# Mutating a minibinder against an Eggerthellaceae protein

The target was a 4Fe-4S Mo/W bis-MGD-type domain-containing protein from Eggerthellaceae.

Target sequence: MASVRHFTCVSCPIGCELDVAVDDEGAVASVAGNTCKRGITYAIDEVTDPKRVLTSLVRVDGRTMPASVRSASAVPKALIPDCIEALRSVDIMPPVRIGDVVLANVCGTGVDVIATRNMD

Starting binder: DDDDYLLSYYFDSPNTLIVILTHEGKSYTFPIKMSRKEKEELIEDLEEMSKTMSAKYMIEILQDLSNQ

Structure prediction before any mutation:
Amino acid sequence: MASVRHFTCVSCPIGCELDVAVDDEGAVASVAGNTCKRGITYAIDEVTDPKRVLTSLVRVDGRTMPASVRSASAVPKALIPDCIEALRSVDIMPPVRIGDVVLANVCGTGVDVIATRNMD
Amino acid sequence: DDDDYLLSYYFDSPNTLIVILTHEGKSYTFPIKMSRKEKEELIEDLEEMSKTMSAKYMIEILQDLSNQ
């Protein structure tokens, strides 16, 4: 049987309330409540290819304190294992500044991994 | 280095934090029931513990949290 899922769009400051009809096969049949095209994209992604913001505590050469890094935006959930493996190869060297790109275009997602804390 | 490991996390739902520990090519996944407010405190604790704790001990702690 078809179902309706409710989401709050986080793609823009308006925060539209979305009703998403999902058919018996799990595909999006319709999206309602959006005021911009990004709401449609968000709803489709959550149903079909969910995305998550990945955060990691990554070892820094010569230091006991790890670096705190995160994906600049959400990445496909299915690629998180690959993103983690890519982060294991990253060589983080002090100094680190918030927003520094630690790993560009992680796993071909178009999303950069960035530092979230300063480290001298 | 025998204690090189990577801690990663994301929320899979509003009340489920997924913590992933990757060590020596193996990944250990720990779903932990936790609100976003409580996440900040846990992450601060994990950061502090990661300075000195081995992967083995960290896995035991995360496994205990997952079993609550």

All structures here were predicted, and every binding outcome was computed from their interfaces rather than measured.

1. The binder bearing S8Y and T22P was predicted to fall far short of the starting design, our first reference. In the binder's first strand, S8 had hydrogen-bonded to target S56 and touched I84, while T22, in the second strand, had rested on target R88. The variant could not be placed reliably. Tyrosine may have crowded the interface, or proline may have disrupted its strand.

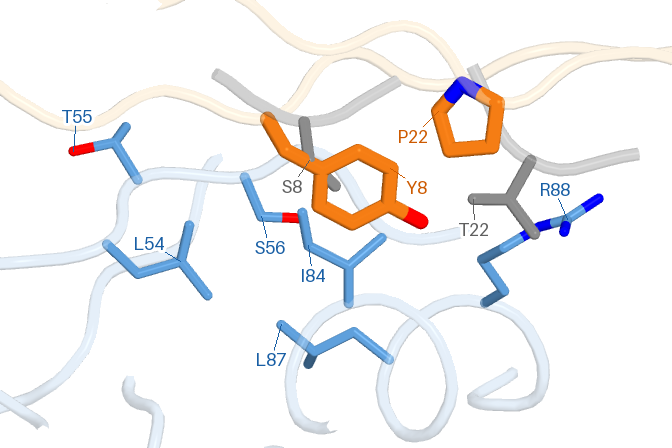
S8Y and T22P near target S56, I84 and R88, with old side chains gray, new ones orange and target residues blue. Only one of the repeated predictions is pictured each time, with dashes for its possible hydrogen bonds; the description keeps to bonds found in a majority of the models.

2. Relative to the reference, D12W with T22Q made the predicted interaction much weaker. First-strand D12 had formed salt bridges with target R52 and K77, which tryptophan cannot do. That loss is a plausible cause, but with no trustworthy pose, glutamine's effect beside target R88 remained unknown.

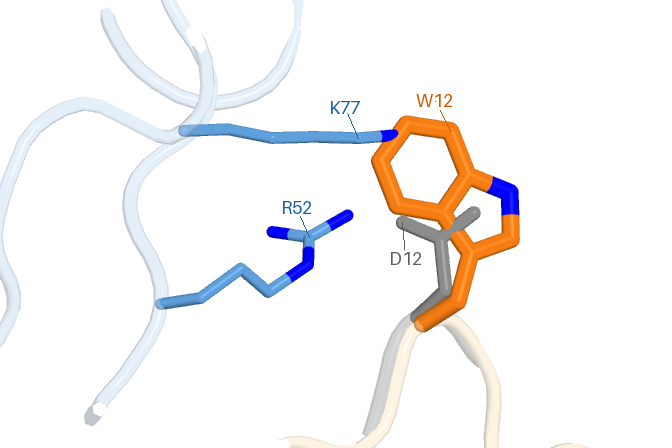
D12W overlaid beside target R52 and K77.

3. Judging by the models, the Y10F and T22G variant may well bind as tightly as the reference, which was kept. First-strand F10 lay against target R52 and I80 as tyrosine had, suggesting that the hydroxyl was dispensable. G22 only grazed target R88, but binder S27 gained a hydrogen bond to it. Binder L7 also lost its packing with target L57.

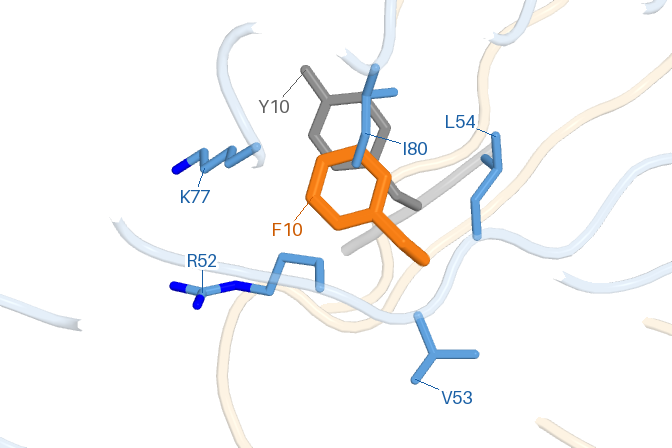
Y10F among target R52, L54, K77 and I80.

4. L6F and Y10V: predicted binding deteriorated sharply, leaving no dependable pose. First-strand L6 had nestled against target L57 and R88, where a rigid ring might fit poorly. Valine at position 10, meanwhile, may have been too short to reach target R52 and I80.

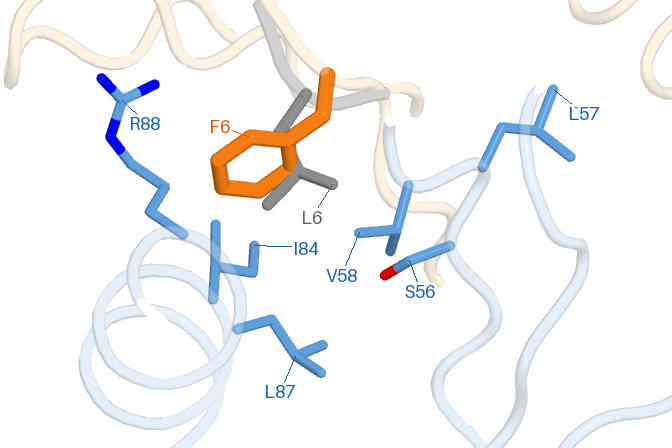
L6F overlaid near target L57, I84, L87 and R88.

5. The binder carrying L6V and S8D underperformed the reference by a wide margin in the predictions, and its placement was uncertain. Valine shortened the side chain that had met target L57 and R88. Aspartate put a charge where serine had sat by target S56 and nonpolar I84, a potentially costly place to bury one.

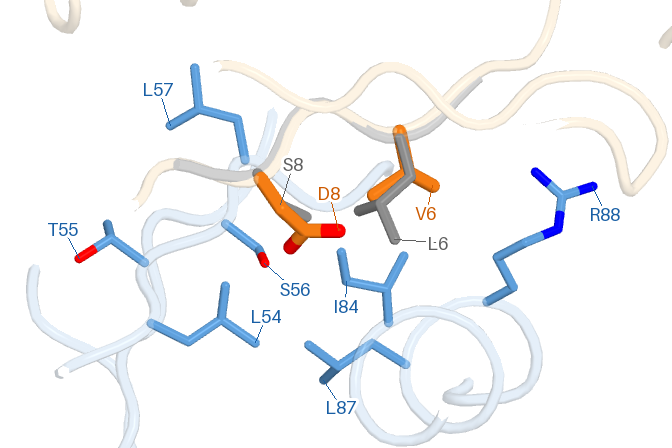
L6V and S8D overlaid near target S56, L57, I84 and R88.

6. Compared with the reference, D4W plus T22V strengthened the predicted interaction, and this variant became the new reference. In the binder's N-terminal loop, D4 had formed a salt bridge with target R59. Tryptophan gave that up but spread across target R59, T64 and P66. V22 still met target R88, and binder L6 gained contact with target L87. Broader packing may have helped, as may valine's preference for strands.

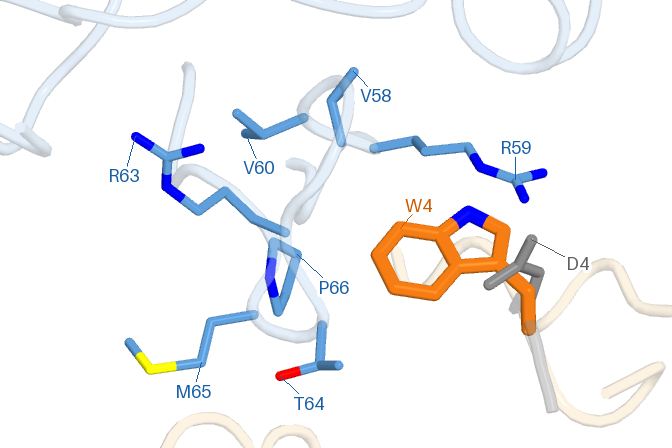
D4W overlaid near target R59, T64 and P66.

7. The Y10Q and E47V variant was expected to bind far less tightly than the reference, and gave no credible pose. Glutamine removed the ring that had covered target R52 and I80, a likely liability. Valine replaced the glutamate that had touched target L57 from the binder's helix, with an effect that could not be separated.

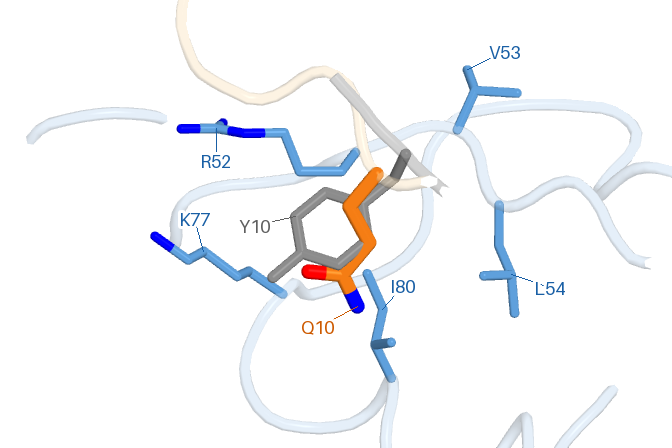
Y10Q overlaid near target R52, K77 and I80.

8. W4H and L7F: computed binding held steady, and the reference stayed. Histidine kept contact with target R59 but lost T64 and P66, while binder K51 picked up P66. First-strand F7 preserved leucine's packing and backbone hydrogen bond with target L57. Backbone pairing does not require a particular side chain, which may explain the tolerance.

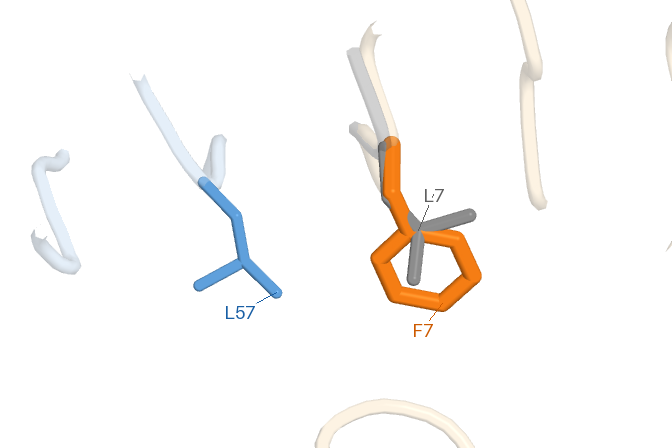
L7F beside target L57.

9. The binder with F11W and I20V was predicted to underperform the reference. First-strand F11 had only brushed target R52, whereas W11 made a backbone hydrogen bond to it. The smaller V20, in the second strand, still touched target I84. However, binder D12 lost its salt bridge with R52 and binder S8 its packing on target S56, which may have outweighed the gain.

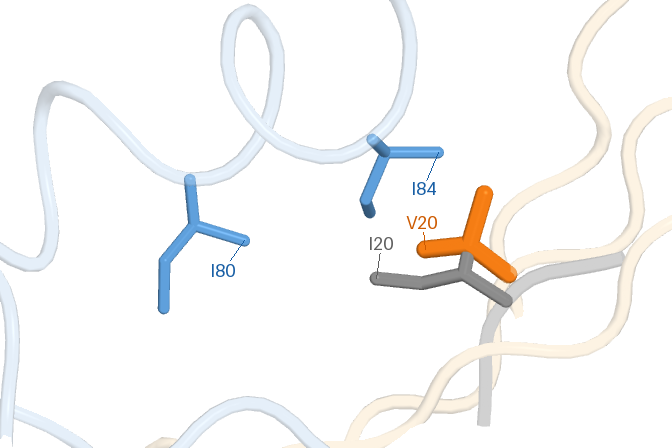
I20V near target I80 and I84.

10. Relative to the reference, G25A with E47P made the modelled interaction stronger, and both mutations were carried forward. Loop residue 25 barely reached target R88 before or after. P47 leaned on target L57 as glutamate had, and binder K51 gained contact with target T64. A compact, uncharged residue may suit that nonpolar spot, though such small contact changes did not clearly explain the improvement.

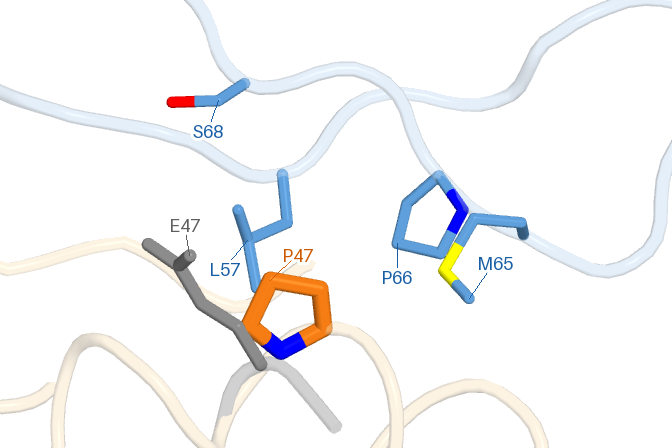
E47P near target L57, M65 and P66.

11. The R36A and P47R variant was expected to bind less tightly than the reference. Helix position 36 had no lasting target contact either way. R47 reached beyond target L57 to M65, P66 and R117, hydrogen-bonding to the P66 backbone, and binder E44 gained a salt bridge with R117. Yet R47 also brought positive charge close to R117, while binder W4 lost target P66 and binder Y10 lost target L54. Repulsion and disturbed packing may have outweighed the additions.

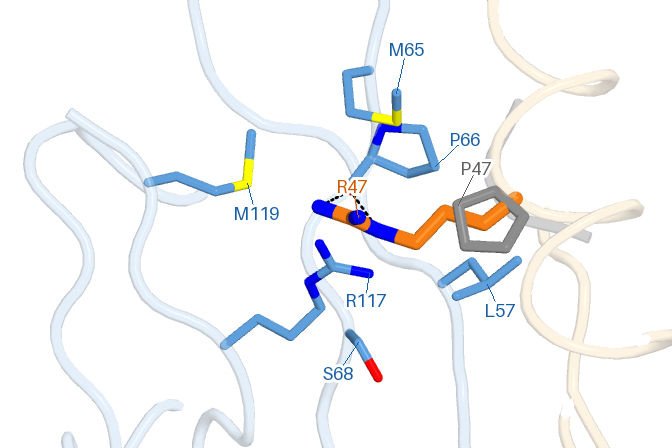
P47R among target L57, M65, P66 and R117.

12. L6W and S8W: predicted binding fell steeply, and no convincing pose emerged. Binder L6 had been surrounded by target V58, I84, L87 and R88, with S8 tucked against target S56 and I84. Two tryptophans probably demanded more room than this stretch offered.

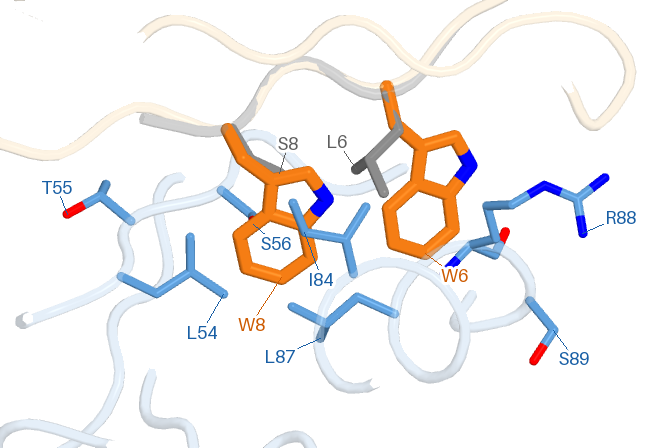
L6W and S8W overlaid near target S56, I84, L87 and R88.

13. The binder bearing Y9H and A25D did far worse than the reference in the predictions. First-strand Y9 had packed against target T55 and paired with its backbone, while A25 had only skimmed target R88. Histidine offers less packing surface, and aspartate might have unsettled the binder's loop, but without a reliable pose the cause stayed unclear.

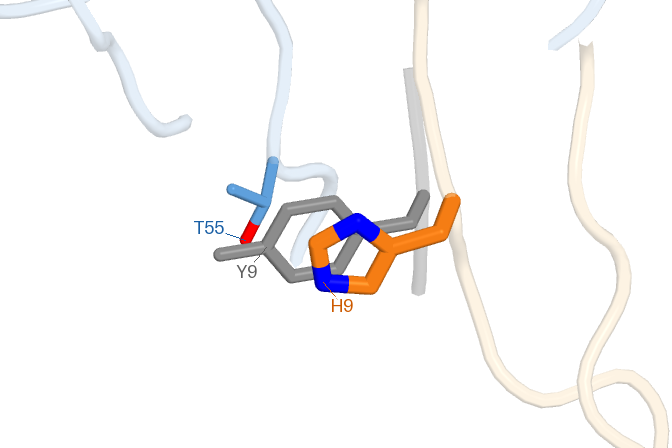
Y9H beside target T55.

14. Against the reference, D1W with Y10W made the computed interaction much weaker and the pose uncertain. At the binder's N-terminus, D1 had held target R59 through a salt bridge and a backbone hydrogen bond. Y10 had fitted among target R52, L54, K77 and I80. Losing the charge pair or overfilling that site could each have been responsible.

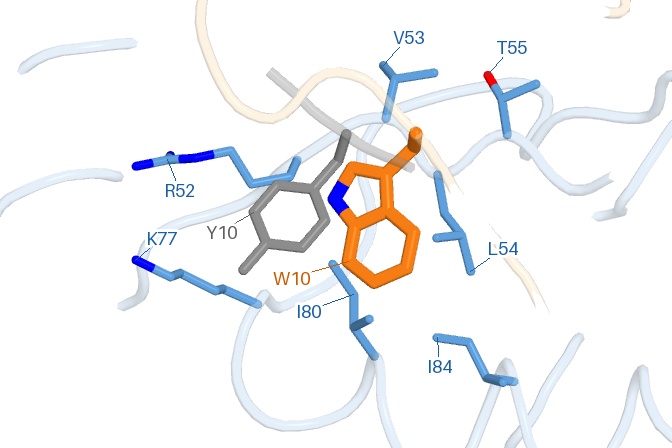
Y10W overlaid among target R52, L54, K77 and I80.

15. Going by the models, the S13R and A25I variant may well bind far less tightly than the reference, and it found no reliable position. First-strand S13 had made no consistent target contact, and A25 had hardly touched target R88, so lost contacts explained little. Arginine might have been repelled by target R52 and K77, the partners of neighboring binder D12.

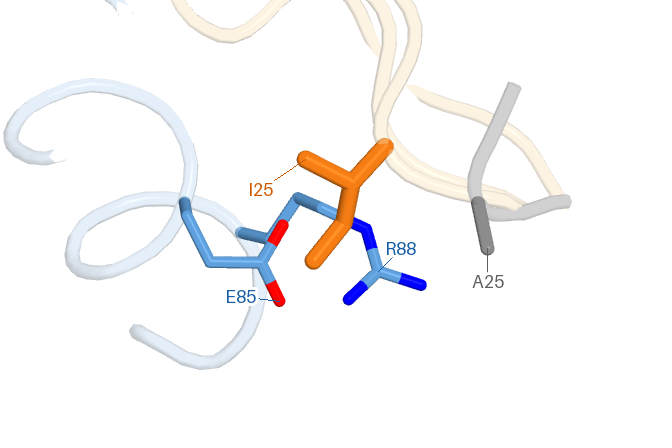
A25I overlaid near target E85 and R88.

16. S13M and R36W: predicted binding deteriorated versus the reference. Unlike serine, M13 just reached target V10, while position 36 remained without a steady partner. The contacts did not account for the decline, though both mutations added hydrophobic bulk with little target surface to bury it against.

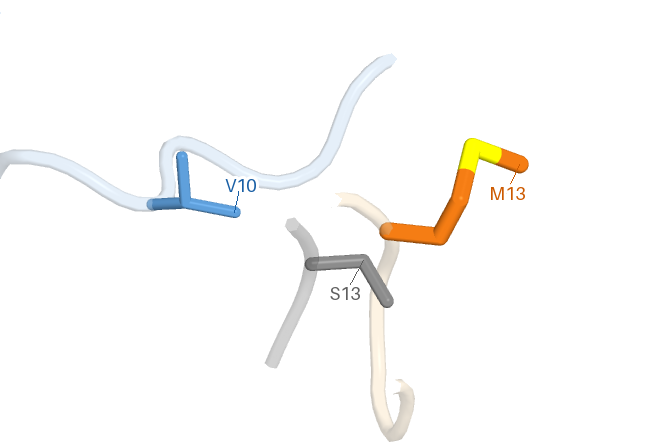
S13M near target V10.

17. The binder carrying D12Y and V22D was predicted to trail the reference badly and could not be positioned with confidence. Tyrosine removed the salt bridges to target R52 and K77, echoing the earlier D12W variant. Aspartate could in principle have paired with target R88, but it is a poorer strand former than valine and may have added to the damage.

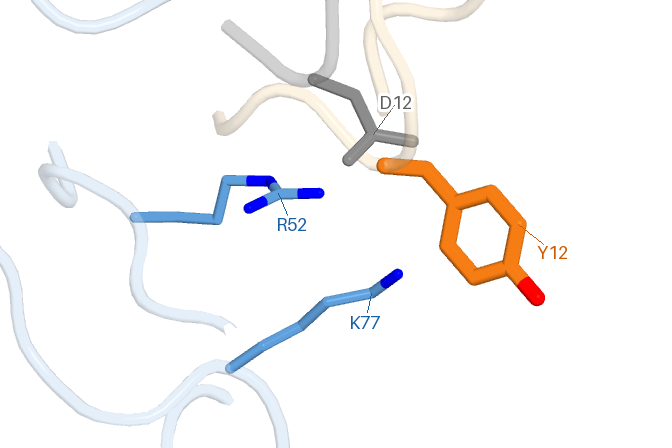
D12Y beside target R52 and K77.

The best design overall was variant 10, which combined D4W, T22V, G25A and E47P. It had a confidently modelled interface and was predicted to bind far better than the starting design.

Final binder: DDDWYLLSYYFDSPNTLIVILVHEAKSYTFPIKMSRKEKEELIEDLPEMSKTMSAKYMIEILQDLSNQ

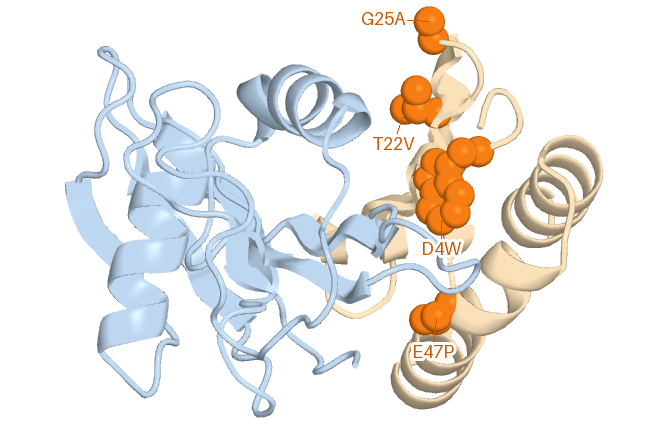
The final complex, with the target pale blue, the binder pale orange and side chains that differ from the start as orange spheres.

For this target, the predictions favored a binder strand paired through the backbones of residues 7 and 9 with target L57 and T55. Along it, they favored leucine at position 6 against target V58, I84, L87 and R88, a small serine at 8 by target S56, and tyrosine or phenylalanine at 10 against target R52 and I80. Aspartate at 12 matched the positive charges of target R52 and K77. Position 7 accepted either leucine or phenylalanine.

Around that strand, the best model used binder D1 and W4 to engage target R59, although histidine was tolerated at 4. Binder I20 and V22 covered target I84 and R88, while P47 met target L57 and K51 reached target T64 and M65.

The predictions argued against bulky residues at 6 and 8, charge at 8, a smaller or larger replacement for the ring at 10, losing the acid at 12, and arginine at 47 near target R117. Since mutations always came in pairs, these preferences are inferences, and no single substitution can take the credit or the blame.